The starting design was a 93-residue helical minibinder directed against tRNA (guanine-N(7)-)-methyltransferase from Bacillota.

Target sequence: MRLRKKWWARPELEASPIFKSLDEARELKGNWKDEFKNNNDIYLELGCGRGGFAVQAASKFNDKNLISIDLKDEVLVYALKNIVDAELENVRLVAMNIGMIAEIFDENEISRIYINFCNPWPKDRHNKRRLTHTRFLTEYKKFIKPGTEIHFKTDDLDLFNDSLVYFEESGFELLYKTYDLHNSDYADENLMTEYETKFKEKGIKSKFLIAKLK

Starting binder sequence: SREREIARLEEKILYYELILKNNAKFLPEQVAYVAEKMLEFLAENPGISDDDIEDAFYNLVEDDVDLSAEEILEVQETVETIVDLKKELAAAQ

The predicted pose of the binder on its target:
Amino acid sequence: MRLRKKWWARPELEASPIFKSLDEARELKGNWKDEFKNNNDIYLELGCGRGGFAVQAASKFNDKNLISIDLKDEVLVYALKNIVDAELENVRLVAMNIGMIAEIFDENEISRIYINFCNPWPKDRHNKRRLTHTRFLTEYKKFIKPGTEIHFKTDDLDLFNDSLVYFEESGFELLYKTYDLHNSDYADENLMTEYETKFKEKGIKSKFLIAKLK
Amino acid sequence: SREREIARLEEKILYYELILKNNAKFLPEQVAYVAEKMLEFLAENPGISDDDIEDAFYNLVEDDVDLSAEEILEVQETVETIVDLKKELAAAQ
Repeated sequence: MRLRKKWWARPELEASPIFKSLDEARELKGNWKDEFKNNNDIYLELGCGRGGFAVQAASKFNDKNLISIDLKDEVLVYALKNIVDAELENVRLVAMNIGMIAEIFDENEISRIYINFCNPWPKDRHNKRRLTHTRFLTEYKKFIKPGTEIHFKTDDLDLFNDSLVYFEESGFELLYKTYDLHNSDYADENLMTEYETKFKEKGIKSKFLIAKLK
Repeated sequence: SREREIARLEEKILYYELILKNNAKFLPEQVAYVAEKMLEFLAENPGISDDDIEDAFYNLVEDDVDLSAEEILEVQETVETIVDLKKELAAAQ
């Protein structure tokens, strides 16, 4: 019993209307626009970490709603603080395992997906845990429509190259690809996080793609 | 070439070591504990199969850390990958 969780994180999250538990998110299925109290398109971030992307994206896309997902309360409590400090109202945080993502969205409810720096799961026996694996892309198709874009950013070369195959096999068209995001056509509009900055300073290039569902 | 392969392996090792060090999801002492135990486990079980590693290692550490099986697996796999890459690097040199 030496290495314990931060018990204070979940109560702090639950005190905020920005945070949704898995059960609350299940009850919002098909009704997320009512939760946001507008008809704006909803973007989804899979794996939000401490909210560095979420804050920047919600600020930049103030005519869109953002739902940001992570599993760990200890991480989400920092994301919540950053969202509240920025006075953003077009963001919701959900604590859940992304394997259950299709349980909280109806058909066509999500207009864009962001996957930033997900776990690369480098061992072959664990590749199906990758958020870009065909197993997950099948689930995402349940709540997006043809023309919906997935924006994928990673530092891992093997994950990136494998993901090109996963997207093609799952009926996505590649609109853009770069192995060096910070010197690409998308460098200026890239929403840089603290995590991303640390790896860039070590000389590790970010790879980026946009895949569109056919 | 051999020089390009060595550089590639060194970059991969650097990358996964940064992953362990900069993981915001876990306490640094949790990561350090699980990583240390995984190194000991691999050294003590050199012929263990991939099918047997996950359950045996989880059972070894589960009571010592407040992490889920999947969270322990994330750290475990990263350590395994570093160990394997370091072996490949040594063989290439």

Helix 1 of the binder laid Tyr15, Leu18 and Ile19 against target Phe199. Helix 4 ran along target Trp121 to His126, and acidic side chains from helices 3 and 4 surrounded target Arg125. Helix 2 and the loop after helix 3 held the target's N-terminal segment around Leu3.

All structures and effects on binding described here were computed, and none was tested by experiment. Each step altered the best design so far, called the reference, and was compared with it.

## Step 1: Asp64Trp/Glu80Tyr

Asp64Trp/Glu80Tyr was predicted to diminish binding greatly. Binder Trp64 rested on target Met1 and made a backbone hydrogen bond with target Leu3, but Tyr80 gave up the glutamate's salt bridge to target Arg125. The lost charge pair was a plausible cause, although the two changes were not separated.

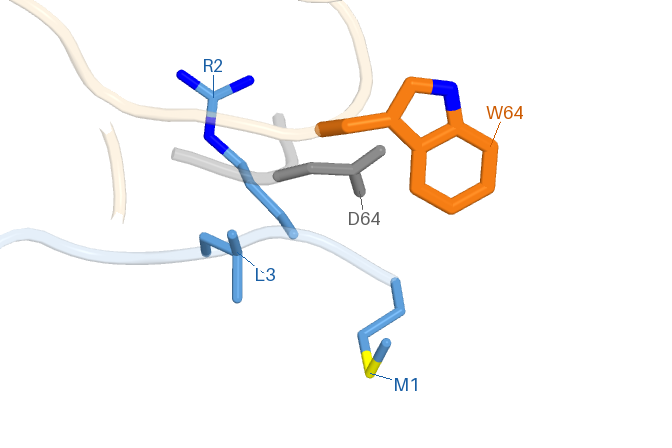
Asp64Trp beside target Met1, Arg2 and Leu3, with the old binder overlaid on the new pose, the old side chain gray, the new one orange and target residues blue. Here and below, any dashes link polar atoms that lie close in one sampled model; a bond that most other predictions lack is treated as absent in the text.

## Step 2: Tyr33Gln

Tyr33Gln ranked lower than the starting design. In helix 2, the tyrosine had leaned on target Leu3, whereas glutamine found no lasting partner. The binder shifted, and its Asp50 and Glu54 lost their salt bridges to target Arg125, suggesting that the aromatic contact helped position other parts of the interface.

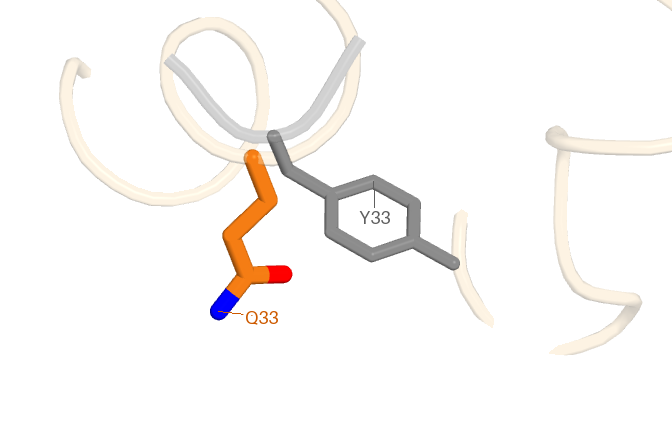
Tyr33Gln, with the old binder overlaid on the new pose and no target residue near enough to show.

## Step 3: Glu62Lys

Glu62Lys was predicted to boost binding, and this variant became the reference. Neither side chain made a persistent contact with the target from this helix 3 position, so the contacts did not explain the benefit of reversing the charge.

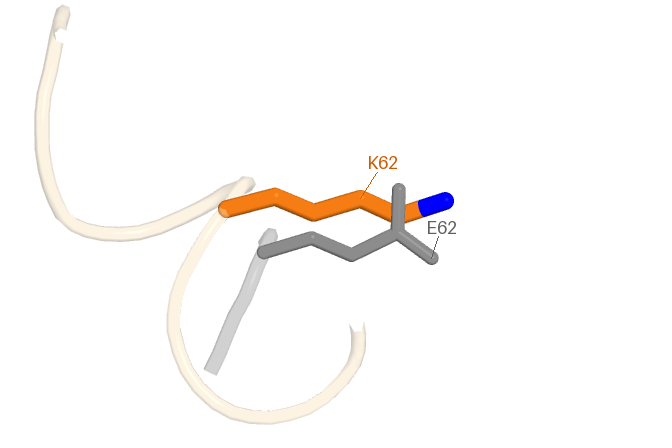
Glu62Lys, with no target residue near enough to show.

## Step 4: Glu71Val/Glu74Gln

The helix 4 pair Glu71Val/Glu74Gln was predicted to be tolerated, with no clear gain, and was not kept. Binder Val71 lost a salt bridge to target Lys72. Binder Gln74 still lay against target Asn119 and Trp121 but lacked the hydrogen bond to the former. These polar links appeared dispensable, though new packing elsewhere may have compensated.

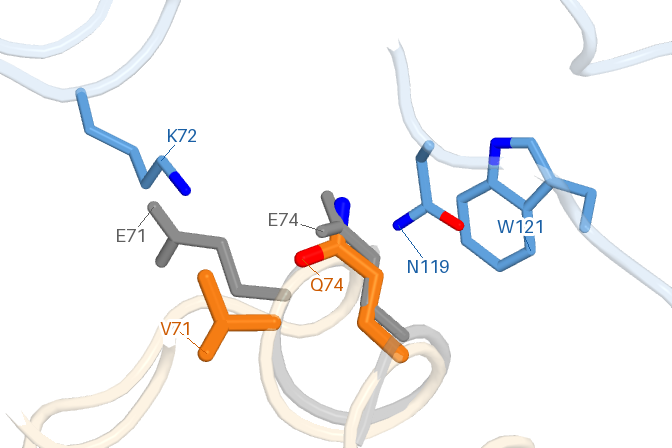
Glu71Val/Glu74Gln with target Lys72, Asn119 and Trp121.

## Step 5: Gln30Met/Asp66Glu

Gln30Met/Asp66Glu ranked higher and was carried forward. Binder Gln30 had touched only target Leu3, while methionine also reached target Arg4 and Lys5. Glu66 preserved the binder loop's hydrogen bonds to the backbone of that segment. A flexible nonpolar side chain can fit against the hydrocarbon portions of arginine and lysine, which may have helped. However, helix 1 also gained contacts with target Pro120 and Tyr195, and neither change was tested alone.

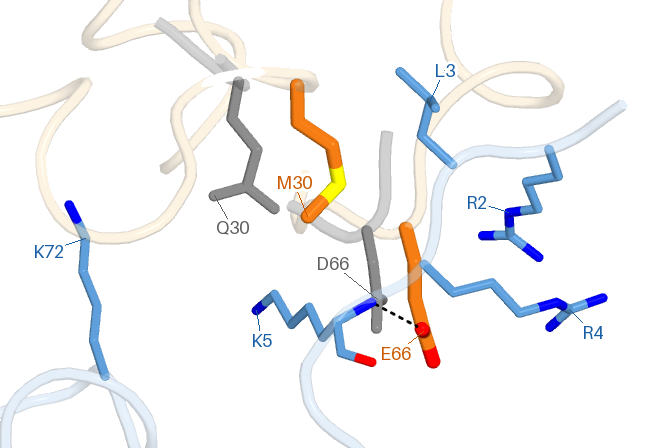
Gln30Met/Asp66Glu with target Arg2, Leu3, Arg4, Lys5 and Lys72.

## Step 6: Leu18Trp/Asp64Ser

Together, Leu18Trp/Asp64Ser were predicted to be damaging. Binder Ser64 retained the backbone hydrogen bond to target Leu3. In helix 1, Trp18 stayed on target Phe199 but exchanged target Lys202 for Tyr195 and Lys198. Its neighbors lost packing, Tyr15 with target Ile204 and Ile19 with target Pro120 and Phe199, so the bulky ring may have disturbed the seating of the helix.

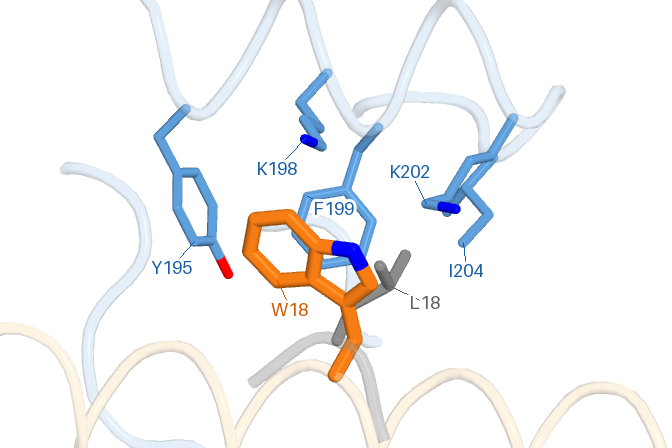
Leu18Trp among target Tyr195, Lys198, Phe199, Lys202 and Ile204.

## Step 7: Asn22Glu/Glu54Asp

Asn22Glu/Glu54Asp was predicted to be advantageous and supplied the new reference. On helix 1, Glu22 kept the contact with target Tyr195 and added a salt bridge to target Lys198. On helix 3, Glu54 had by this stage only a hydrogen bond to target His126. The shorter aspartate maintained that bond while also lying against target Arg125 and pairing with its charge. Either new salt bridge, or both, could have contributed.

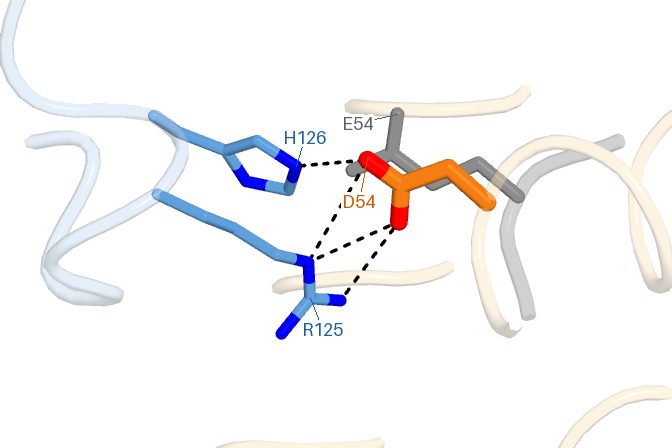
Glu54Asp beside target Arg125 and His126.

## Step 8: Asp54Glu/Asp63Arg

With Asp54Glu/Asp63Arg, the design ranked lower. Restoring glutamate at binder position 54 removed the packing and salt bridge with target Arg125, leaving the bond to target His126. Binder residue 63 only grazed target Arg2 in either form. The result was consistent with a preference for the shorter acid at 54, although adding arginine near a basic segment could also have been costly.

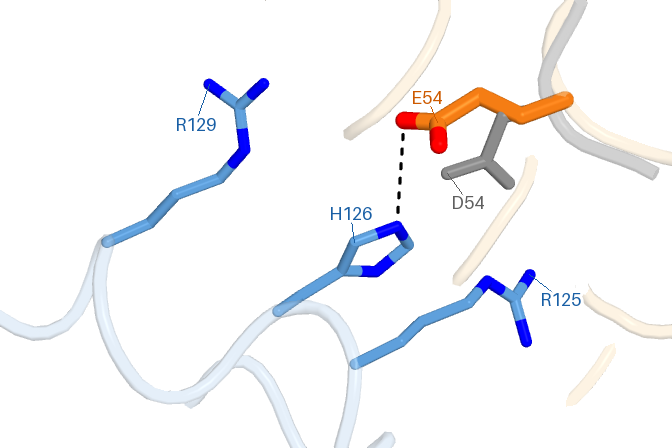
Asp54Glu with target Arg125, His126 and Arg129.

## Step 9: Ile19Leu

Ile19Leu ranked about level with the reference, which was retained. The helix 1 side chain traded its contact with target Phe199 for one with target Pro120. The two isomers apparently offered comparable nonpolar packing despite their different branching.

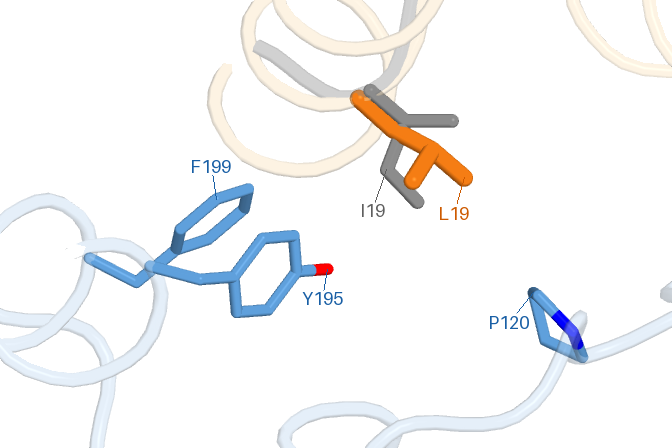
Ile19Leu near target Pro120, Tyr195 and Phe199.

## Step 10: Phe26Leu/Ile53Leu

Phe26Leu/Ile53Leu was predicted to leave binding essentially unchanged and was not adopted. In the loop after helix 1, Leu26 still covered target Val75 and Tyr78, while touching target Glu74 in place of Arg50. Binder residue 53 remained at the fringe of target Arg125. An aliphatic side chain thus seemed able to stand in for the ring at 26.

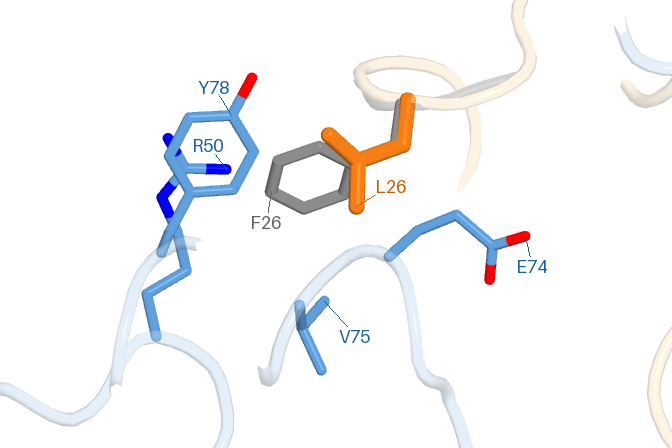
Phe26Leu with target Arg50, Glu74, Val75 and Tyr78.

## Step 11: Asp54Gln/Asp84Gln

Replacing two acids with amides, Asp54Gln/Asp84Gln, was predicted to diminish binding. Binder Gln54 kept the hydrogen bond to target His126 but lost target Arg125, and binder Gln84 forfeited the salt bridge to target Lys123. Glutamine can form hydrogen bonds but carries no charge, which probably made it a poorer match for this basic patch. The cost of each change was not resolved.

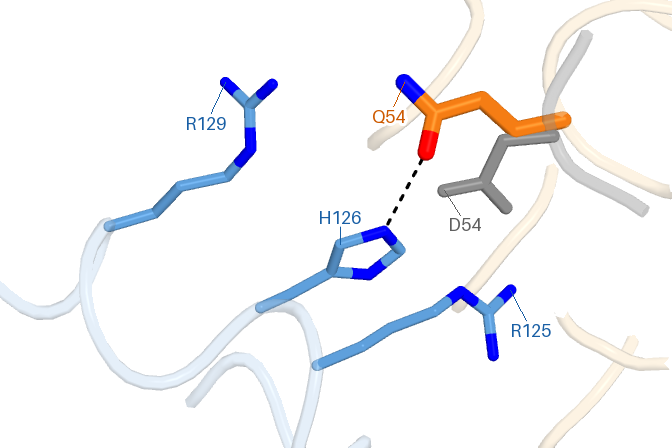
Asp54Gln with target Arg125, His126 and Arg129.

## Step 12: Lys25Val

Lys25Val was predicted to be neutral, and the reference stood. At the end of helix 1, the lysine had sat near the like charges of target Arg50 and Lys198, whereas valine merely brushed that arginine. Removing the charge brought no evident benefit, perhaps because any repulsion had been weak.

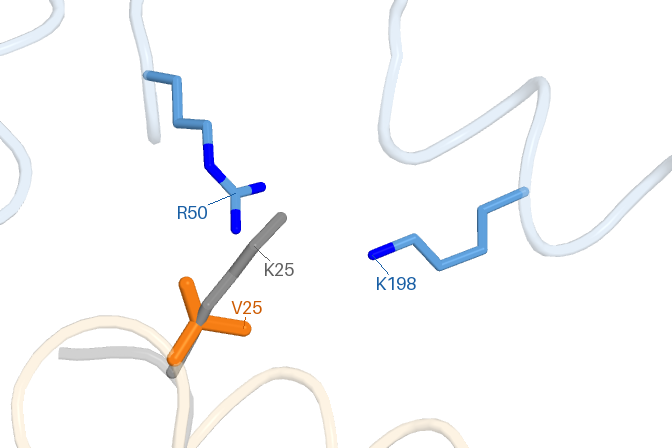
Lys25Val near target Arg50 and Lys198.

## Step 13: Leu18Trp

On its own, Leu18Trp ranked lower. As in step 6, tryptophan contacted target Tyr195, Lys198 and Phe199 and abandoned target Lys202. This time binder Tyr15 lost its packing against target Asp156. The single change showed that tryptophan carried a predicted penalty of its own, possibly because its bulk interfered with the fit of neighboring residues.

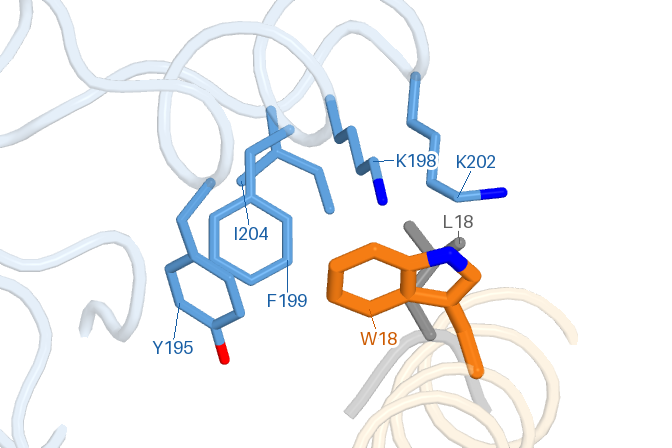
Leu18Trp with target Tyr195, Lys198, Phe199, Lys202 and Ile204.

## Step 14: Asp50Gln

Asp50Gln was predicted to be severely damaging. The helix 3 aspartate had formed a salt bridge with target Arg125, and glutamine held no stable contact. Distant packing changed as well, with binder Glu22 leaving target Tyr195 and binder Phe26 leaving target Val75. This one charge pair therefore seemed to help anchor the whole pose.

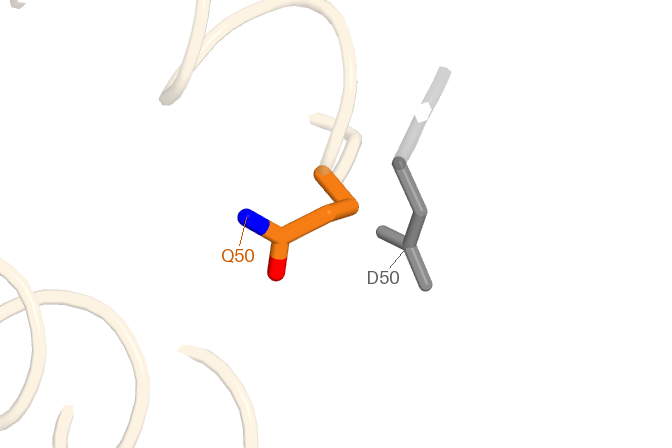
Asp50Gln, with the old binder overlaid on the new pose and no target residue near enough to show.

## Step 15: Phe26Met/Asp54Ala

Phe26Met/Asp54Ala ranked far lower. Binder Met26 lost the ring's contacts with target Arg50, Val75 and Tyr78, and binder Ala54 engaged neither Arg125 nor His126 of the target. Leucine at 26, and glutamate or glutamine at 54, had each preserved some of these interactions. Releasing both sites probably explained the size of the drop, but neither change could be blamed alone.

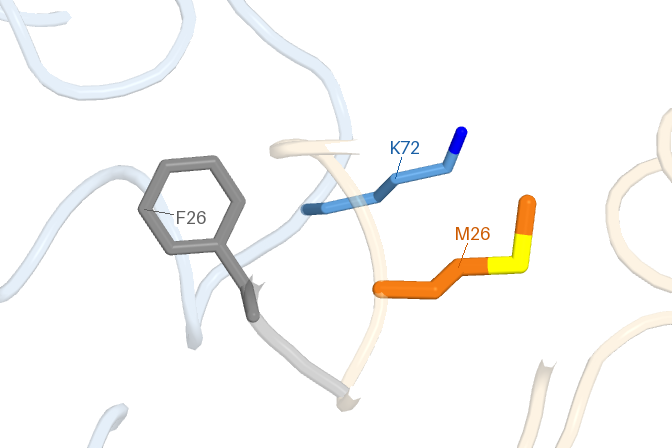
Phe26Met near target Lys72, with the old binder overlaid on the new pose.

## Step 16: Glu80Asp

Glu80Asp was predicted to be tolerated, ranking about the same, and was not carried forward. The shorter helix 4 side chain stayed against target Lys123 and moved its salt bridge there from target Arg125. Unlike the tyrosine of step 1, it kept a negative charge, and either basic partner apparently sufficed.

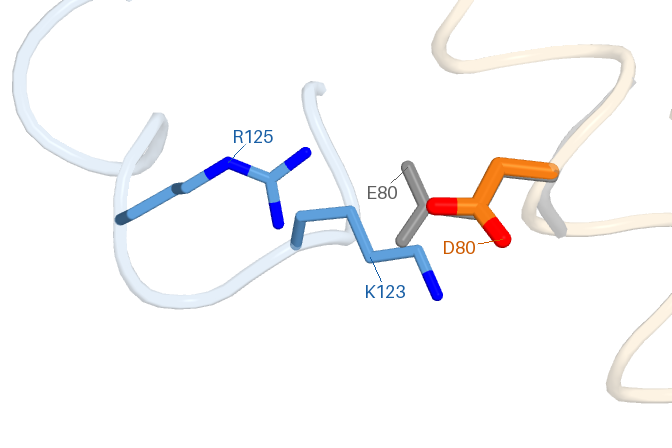
Glu80Asp with target Lys123 and Arg125.

## The final design and the target's preferences

The best design was the reference established in step 7. It carried Gln30Met/Asp66Glu, Asn22Glu/Glu54Asp and Glu62Lys, and ranked far higher than the start, with a confidently predicted interface.

Final binder sequence: SREREIARLEEKILYYELILKENAKFLPEMVAYVAEKMLEFLAENPGISDDDIDDAFYNLVKDDVELSAEEILEVQETVETIVDLKKELAAAQ

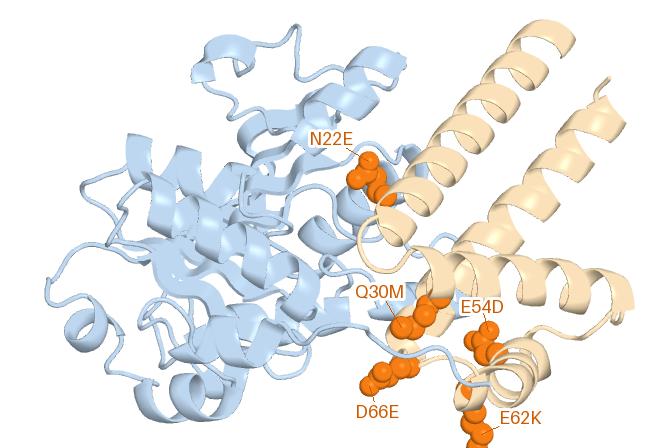
The final complex, with the target pale blue, the binder pale orange and side chains differing from the start shown as orange spheres.

The predictions most clearly favored acidic binder residues facing target Lys123, Arg125 and His126. Asp50 had the strongest individual support. Paired changes pointed to aspartate at 54 and, less certainly, an acid at 84, while either acid served at 80. Binder Leu73 and Glu77 packed against nearby target Trp121, but they were never varied.

Around target Phe199, the models favored medium-sized nonpolar side chains on the binder, leucine at 18 and isoleucine or leucine at 19, beside the unchanged Tyr15 and Tyr16. Phenylalanine or leucine at binder position 26 suited target Val75 and Tyr78, and binder Tyr33 suited target Leu3. Binder Glu22 opposite target Lys198, and binder Met30 and Glu66 along the target's N-terminal segment, were favored as members of paired changes. Binder Lys62 was favored without any direct contact.

The predictions argued against neutralizing the acids around target Arg125, putting tryptophan at binder position 18, or replacing the ring of binder Tyr33 with glutamine.